# Shaping a minibinder against excisionase

Our target is excisionase, a small DNA-binding protein of the kind that helps cut integrated genetic elements out of a chromosome. The site in question spans helix, strand and loop, and mixes charged with nonpolar side chains.

Target sequence: MADRHLTMAQVAEILGTTERFPRRLVAERRIVFVKVGRHVRIPESALNAFIDANTVRPISDRRGSLRRAA

Our starting minibinder, 91 residues long: SEELLEALLNRFKDDFISEIFDIDDKEISEEEKRREAERLGRKFARSFKSELKKNGLEGVSKEEIAAFFKDLRGMPDLKAGVEAFIDELLQ

Computed backbone of the complex, before any changes:
Amino acid sequence: MADRHLTMAQVAEILGTTERFPRRLVAERRIVFVKVGRHVRIPESALNAFIDANTVRPISDRRGSLRRAA
Amino acid sequence: SEELLEALLNRFKDDFISEIFDIDDKEISEEEKRREAERLGRKFARSFKSELKKNGLEGVSKEEIAAFFKDLRGMPDLKAGVEAFIDELLQ
Repeated sequence: MADRHLTMAQVAEILGTTERFPRRLVAERRIVFVKVGRHVRIPESALNAFIDANTVRPISDRRGSLRRAA
Repeated sequence: SEELLEALLNRFKDDFISEIFDIDDKEISEEEKRREAERLGRKFARSFKSELKKNGLEGVSKEEIAAFFKDLRGMPDLKAGVEAFIDELLQ
């Protein structure tokens, strides 16, 4: 499997944050990463797993939909 | 208060991490990066102690503070800076 290895800038752009956010994730070991020499890279699969783990489902997944129409 | 302490800890952790990554981006030797990280760690510890004093938080246990930063030791580039921070903090 060819898993892309993303830079901090690429991860930040995908997440809509500054680079401070993925830097913190890596520093706190909250995301899978690899070292390529000195450089930290985040596998795209790792980013996707992070996004999935932090996805909030809409309220419509609860019993009794809130979208009532007259 | 615990909320103020947590805010200070998170601010200092974020700033520290970002400055270490900035050091890592420099085209200097690994030894020079380690020395800069150590200087940064000591600088941050002195600043943090000053903030604790300003906010009446001098009684916070050094072990609690150290535990908050221990996760960062898992990256080699952060280890020297974190150890220097803790050493300076305990003085």

Every structure and every change in binding here is computed, not measured. All mutations are in the binder, and each round builds on the best design so far, the current lead.

## Round 1: Asp71Asn and Leu78Glu

What do these mutations do to the interaction with the target?

Result: They are predicted to tighten it greatly. The start has no reliable binding pose. Now loop residue Asn71 hydrogen-bonds to and rests against the target's Glu28, while Glu78, in helix 4, touches the target's Ala27. Removing a negative charge near Glu28 plausibly helps, but we cannot divide the credit. Both mutations enter the current lead.

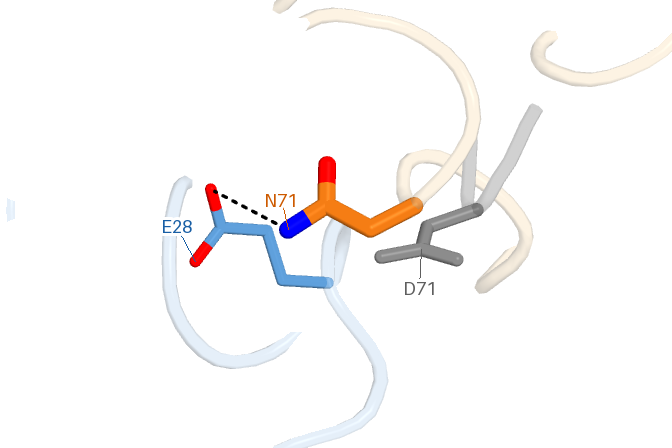
Asp71Asn beside the target's Glu28, with the old side chain gray, the new one orange and target residues blue. The close-ups each come from a single predicted structure, whose polar contacts are dashed; the description keeps to bonds found in a majority of the models.

## Round 2: Ile17Val and Asn71Ser

Does this variant retain, exceed or fall short of the current lead's binding?

Result: It falls far short in the prediction, with no dependable pose. Ile17, in helix 1, lies against the target's Arg23, Arg24 and Ala27, and Asn71 reaches its Glu28. Both replacements are shorter and may leave gaps.

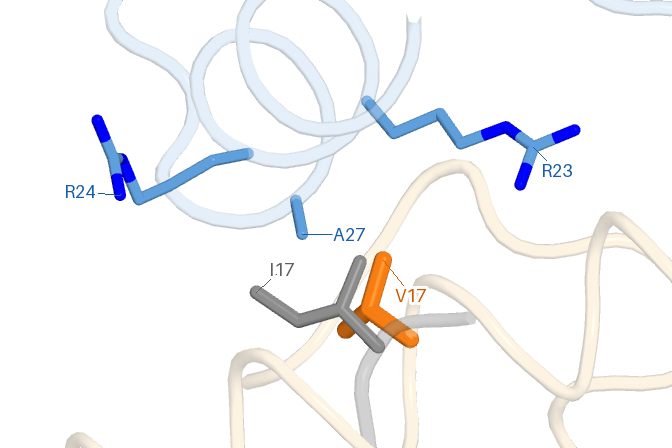
Ile17Val with the target's Arg23, Arg24 and Ala27.

## Round 3: Arg73Glu and Met75Ile

Is this pair beneficial, detrimental or neutral?

Result: Strongly detrimental, as modelled, leaving the docking uncertain. In the binder's loop, Arg73 makes backbone hydrogen bonds with the target's Ala27 and Arg29, and Met75 nestles against its Val26 and Val40. Reversing a charge, or exchanging flexible methionine for branched isoleucine, could unsettle that loop.

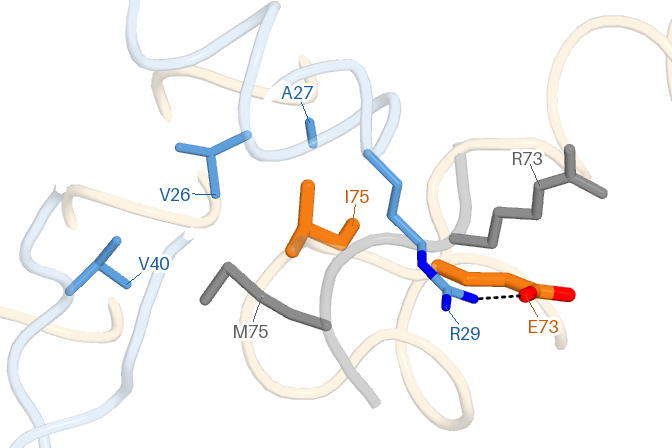
Arg73Glu and Met75Ile with the target's Val26, Ala27, Arg29 and Val40.

## Round 4: Asp15His and Arg73Leu

How do these mutations affect binding?

Result: Very negatively, by prediction, and no clear pose emerges. Asp15, in helix 1, forms a salt bridge with the target's Arg20, which histidine cannot reproduce. Leucine could in principle keep the backbone bonds at 73, so those contacts alone do not explain any harm there.

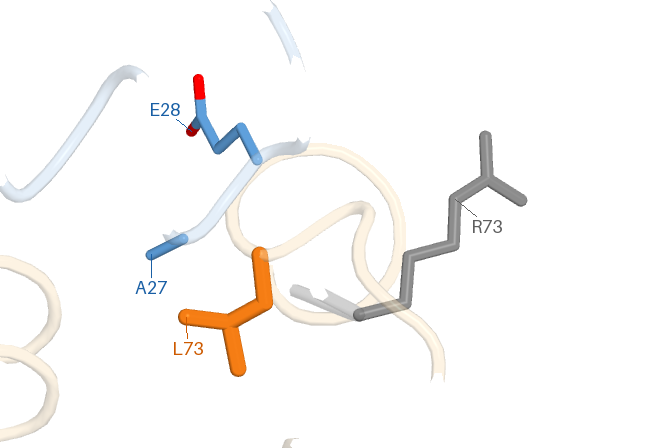
Arg73Leu, overlaid on the earlier design's pose, with the target's Ala27 and Glu28.

## Round 5: Asp15Glu and Ile17His

What happens to the interaction with these two?

Result: It is predicted to loosen sharply, with no settled pose. Glutamate keeps the charge that pairs with the target's Arg20, but changes its reach. Histidine puts a polar ring where isoleucine fits against the target's Arg23, Arg24 and Ala27, perhaps the greater disturbance.

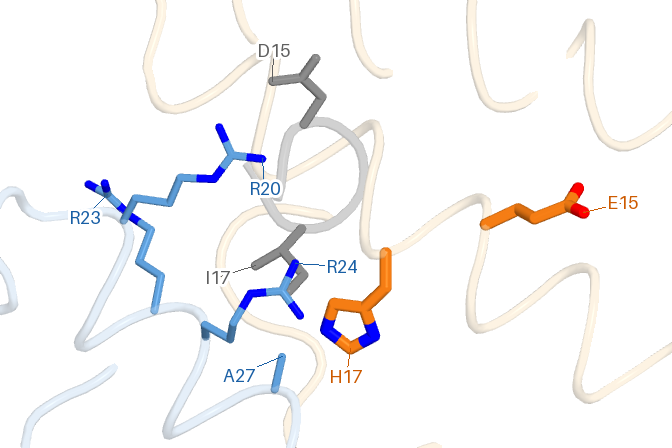
Ile17His and Asp15Glu with the target's Arg20, Arg23, Arg24 and Ala27.

## Round 6: Ser18Tyr and Phe21Trp

Does this variant match, surpass or trail the current lead?

Result: Its computed binding trails badly, and its placement is unreliable. In helix 1, Ser18 only grazes the target's Arg23, while Phe21 sits against Arg23, Val26 and Val40. Two larger aromatic side chains may crowd this surface.

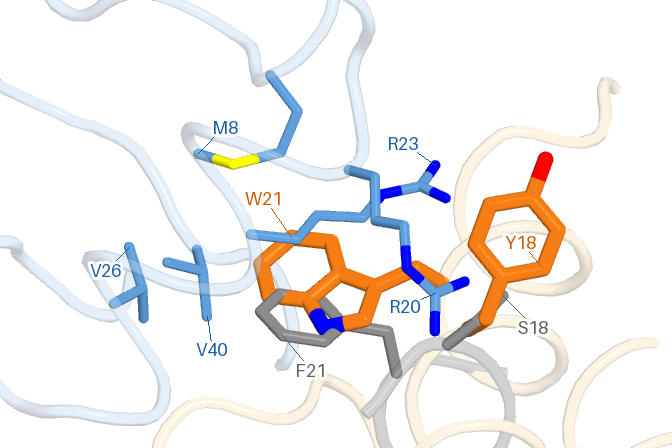
Phe21Trp and Ser18Tyr with the target's Met8, Arg20, Arg23, Val26 and Val40.

## Round 7: Lys13Arg and Lys26Gln

Which label fits: beneficial, detrimental or neutral?

Result: Highly detrimental in the model, which finds no convincing pose. Lys13, in helix 1, forms a salt bridge with the target's Glu28 while lying against its positive Arg24. A bulkier arginine may fit that compromise poorly. Loop residue Lys26 only brushes the target's Arg38, so its contacts explain little.

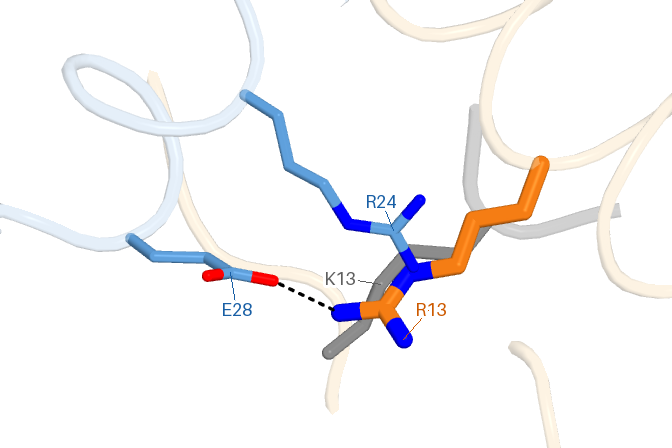
Lys13Arg with the target's Arg24 and Glu28.

## Round 8: Lys26Glu and Glu27Asp

How does binding respond to this pair?

Result: Very negatively, the prediction says, with no trustworthy pose. Loop residue Glu27 leans on the target's Arg38 and forms a salt bridge with it. Aspartate keeps that charge, and an acid at 26 might seem welcome near arginine, so the contacts offer no clear explanation.

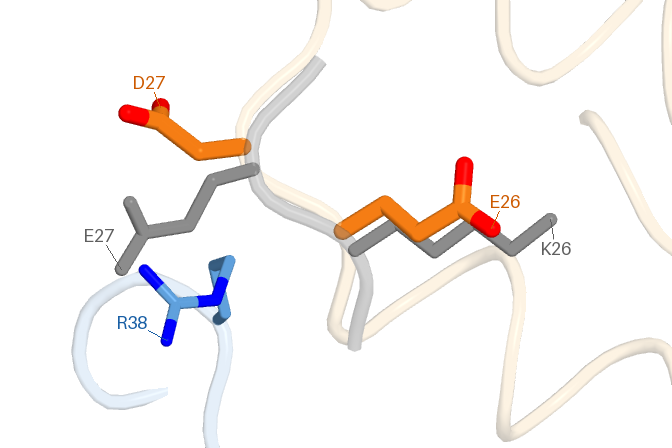
Glu27Asp and Lys26Glu, overlaid on the earlier design's pose, with the target's Arg38.

## Round 9: Asn10Leu and Asp24Pro

What does this pair do to the interaction?

Result: The modelled interaction loosens greatly and the pose becomes uncertain. In helix 1, Asn10 hydrogen-bonds to the target's Arg24, and Asp24 forms a salt bridge with its Lys35. Neither new side chain can do those jobs, and proline may also distort the helix.

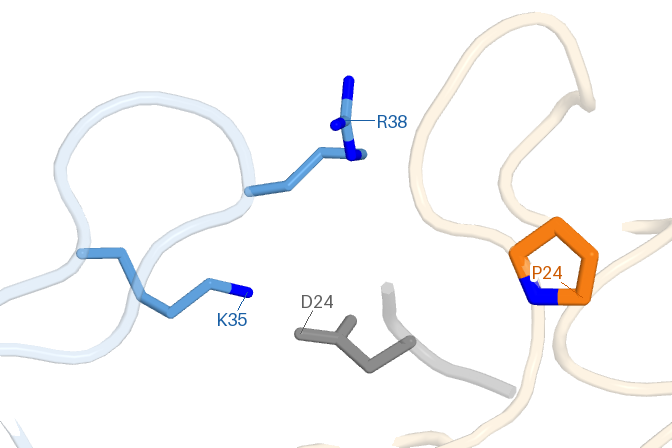
Asp24Pro, overlaid on the earlier design's pose, with the target's Lys35 and Arg38.

## Round 10: Asp25Glu and Glu27Asp

Does this variant retain, exceed or fall short of the current lead's binding?

Result: It exceeds it, by prediction. Glu25, at the end of helix 1, keeps the backbone hydrogen bond to the target's Arg38. Asp27 keeps the salt bridge to that arginine, with less packing. No new contact explains the gain. Since aspartate is tolerated here, Lys26Glu becomes the likelier culprit in round 8. Both mutations join the current lead.

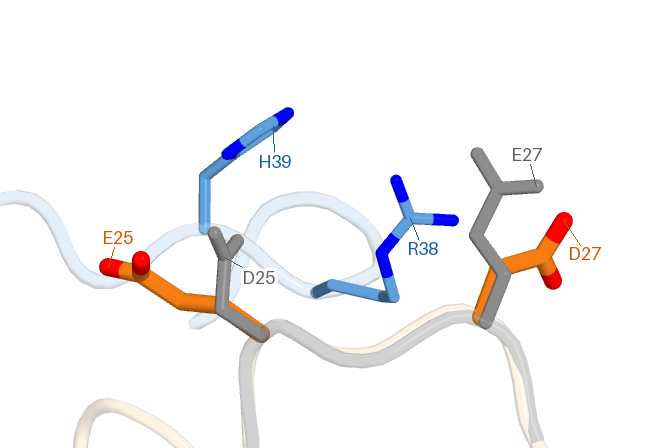
Asp25Glu and Glu27Asp with the target's Arg38 and His39.

## Round 11: Leu72Trp and Arg73Lys

Beneficial, detrimental or neutral?

Result: Severely detrimental, as computed, with no reliable docking. Leu72 rests on the target's Ala27, beside the backbone bonds of Arg73. Lysine preserves the charge, but either its different shape or tryptophan's bulk might displace this close-fitting loop.

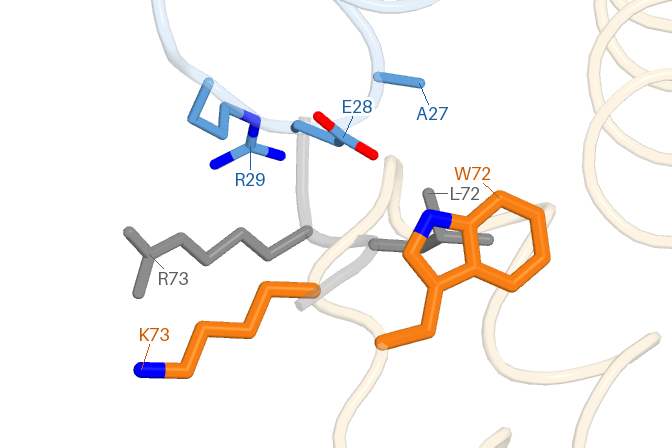
Arg73Lys and Leu72Trp with the target's Ala27, Glu28 and Arg29.

## Round 12: Phe21Val and Arg73Leu

How is binding affected here?

Result: Very negatively in the prediction, which yields no firm pose. Valine probably cannot span the target's Arg23, Val26 and Val40 as phenylalanine does. With round 6, this suggests a size preference at 21, although Arg73Leu could also account for the loss.

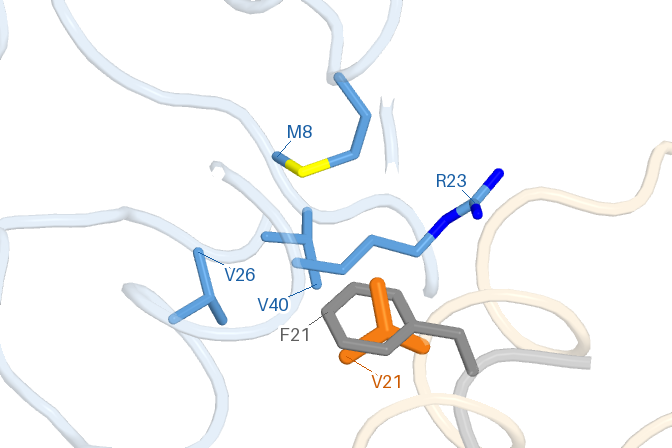
Phe21Val with the target's Met8, Arg23, Val26 and Val40.

## Round 13: Asp15Phe and Glu78Ala

What becomes of the interaction with these mutations?

Result: It is expected to loosen drastically, leaving no credible pose. Phenylalanine cannot form Asp15's salt bridge with the target's Arg20, and alanine may not reach the target's Ala27 as Glu78 does. Either loss could matter.

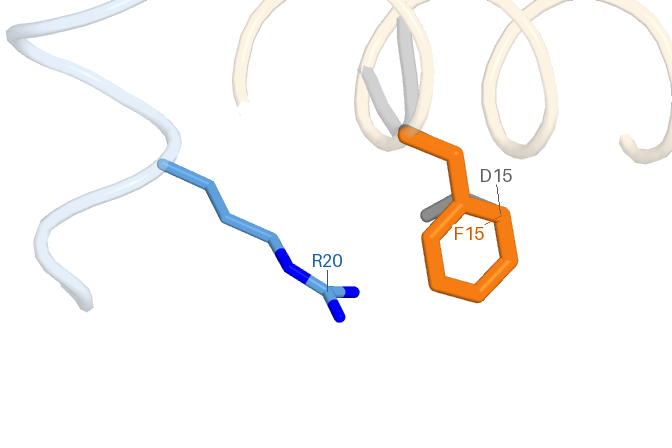
Asp15Phe with the target's Arg20.

## Round 14: Glu25Asn and Asp27Asn

Does this variant equal, beat or lag behind the current lead?

Result: Its predicted binding lags far behind. Asn25 keeps the backbone hydrogen bond to the target's Arg38, but Asn27 makes only glancing contact where aspartate formed a salt bridge. Asparagine is nearly aspartate's shape, so we can infer that negative charge matters around this arginine.

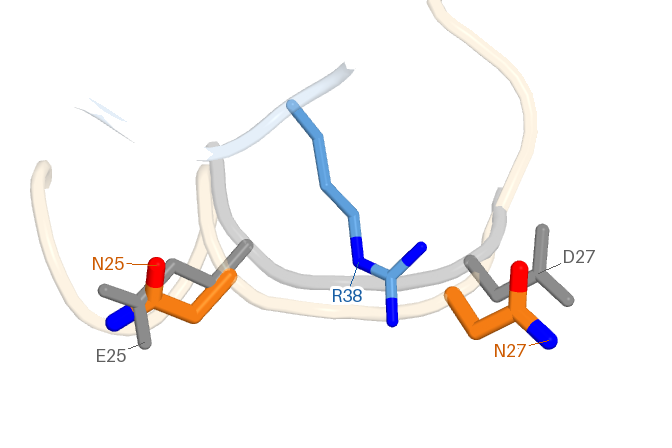
Glu25Asn and Asp27Asn with the target's Arg38.

## Round 15: Lys13Arg and Ile17Val

Would you call these beneficial, detrimental or neutral?

Result: Strongly detrimental, by prediction, without a dependable pose. Lys13 and Ile17, a helical turn apart, both touch the target's Arg24, so enlarging one and trimming the other may spoil a shared fit. Each mutation has appeared in an earlier setback, but never alone.

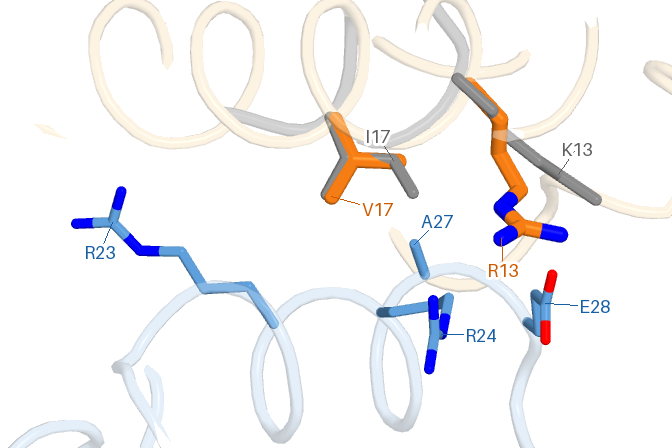
Ile17Val and Lys13Arg with the target's Arg23, Arg24, Ala27 and Glu28.

## Round 16: Leu72Arg and Gly74Asp

What effect do these have on binding?

Result: A large negative one in the model, with the pose left unresolved. Leu72 touches the target's Ala27, and Gly74 bonds to that residue backbone to backbone. Glycine permits close approaches and unusual turns that aspartate may prevent, while arginine makes a nonpolar contact charged.

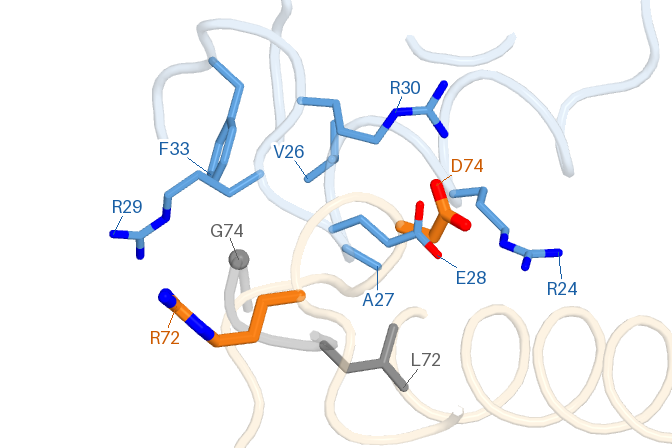
Gly74Asp and Leu72Arg, overlaid on the earlier design's pose, with the target's Arg24, Val26, Ala27, Glu28, Arg29, Arg30 and Phe33.

## Round 17: Ser18Glu and Glu38Lys

What do these mutations do to the interaction?

Result: They are predicted to tighten it. Where Ser18 only skims the target's Arg23, Glu18 forms a salt bridge with its Arg20, joining the binder's Asp15. Binder position 38, in helix 2, makes no lasting target contact before or after. The new bridge is the likelier cause, though it is not tested alone. Both mutations pass into the current lead.

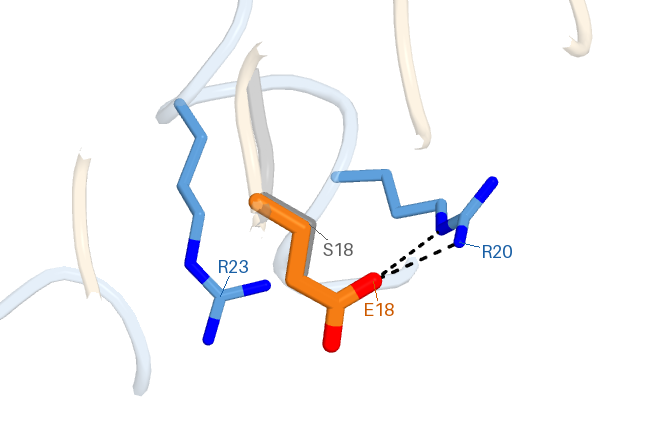
Ser18Glu with the target's Arg20 and Arg23.

## Round 18: Arg73Ala and Pro76Glu

Does this variant retain, exceed or fall short of the current lead's binding?

Result: It falls far short, as modelled, and the pose shifts. Ala73 keeps the backbone bond with the target's Ala27 but loses the one to Arg29. Glu76 just brushes the target's Lys35, where proline had no steady contact.

Helix 1 feels the shift too. Asn10 loses its hydrogen bonds to the target's Arg24, and Lys13 leaves that like charge behind. Asp14 gains a backbone bond to Arg24 but nears the target's negative Glu28, which Ile17 now touches. Arg73, Pro76 or both may help hold the loop, and thus the binder, in position.

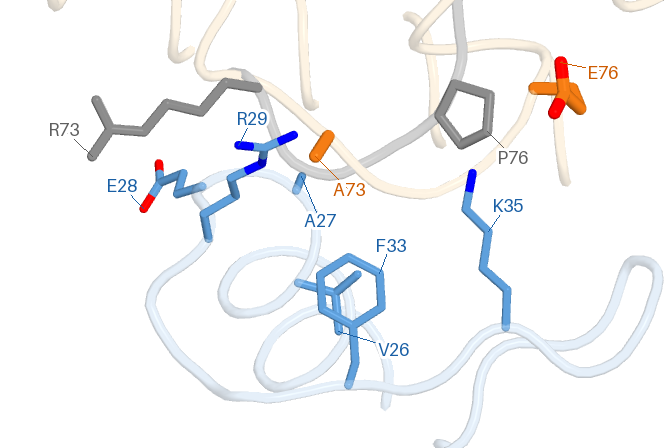
Arg73Ala and Pro76Glu with the target's Val26, Ala27, Glu28, Arg29, Phe33 and Lys35.

## Round 19: Asp14Asn and Glu78Arg

Is this pair beneficial, detrimental or neutral?

Result: Heavily detrimental, by prediction, with no secure pose. Asp14, in helix 1, lies against the target's Arg20 and forms a salt bridge with its Arg24. Asparagine removes that charge, and arginine replaces the glutamate touching the target's Ala27. Both make the binder more positive, which probably suits this arginine-rich site poorly.

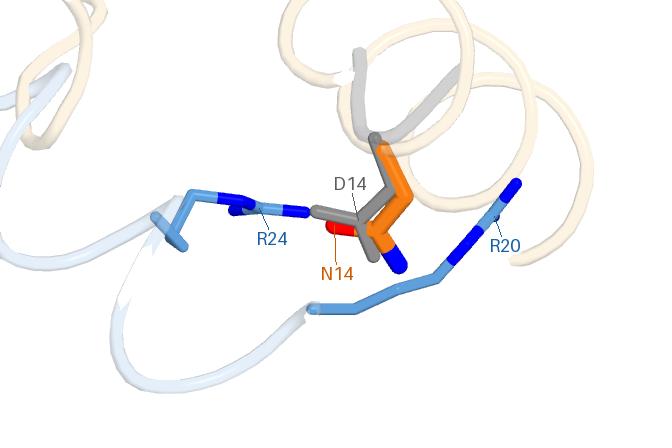
Asp14Asn, overlaid on the earlier design's pose, with the target's Arg20 and Arg24.

## The overall best design

The round 17 design ranks highest, with a confidently modelled interface and far better predicted binding than the start. It carries Ser18Glu, Asp25Glu, Glu27Asp, Glu38Lys, Asp71Asn and Leu78Glu.

Final sequence: SEELLEALLNRFKDDFIEEIFDIDEKDISEEEKRREAKRLGRKFARSFKSELKKNGLEGVSKEEIAAFFKNLRGMPDEKAGVEAFIDELLQ

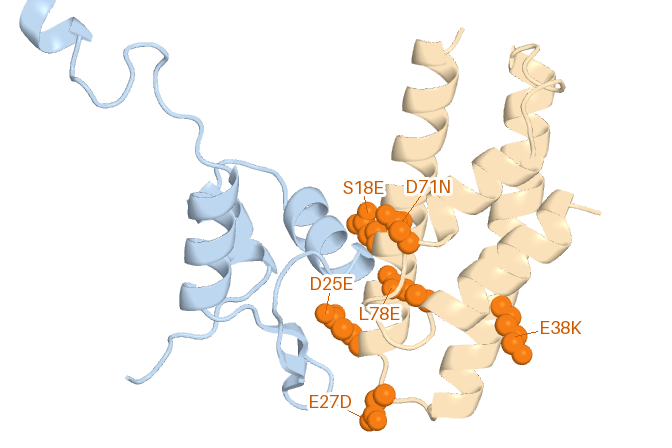
The whole final complex, with the target pale blue, the binder pale orange and side chains that differ from the start as orange spheres.

## What does this target want from a binder?

Because the mutations come in pairs, single-position preferences remain inferences. The predictions favor acids along helix 1 and the following loop: Asp14 for the target's Arg24, Asp15 and Glu18 for its Arg20, Asp24 for its Lys35, and Glu25 and Asp27 around its Arg38. The binder's Asn10 adds hydrogen bonding to the target's Arg24, and Lys13 pairs with the target's Glu28.

They also favor well-fitted nonpolar side chains: Ile17 against the target's Arg23, Arg24 and Ala27, and Phe21 against its Arg23, Val26 and Val40. Near the target's Ala27 and Glu28, they favor neutral, polar Asn71, nonpolar Leu72, the backbone bonds of Arg73 and Gly74, and Glu78.

The predictions argue against neutralizing the acids that face arginines, resizing positions 17 and 21, or remodelling binder residues 72 to 76. Even swaps that preserve charge deserve caution, since reach and shape appear to matter too.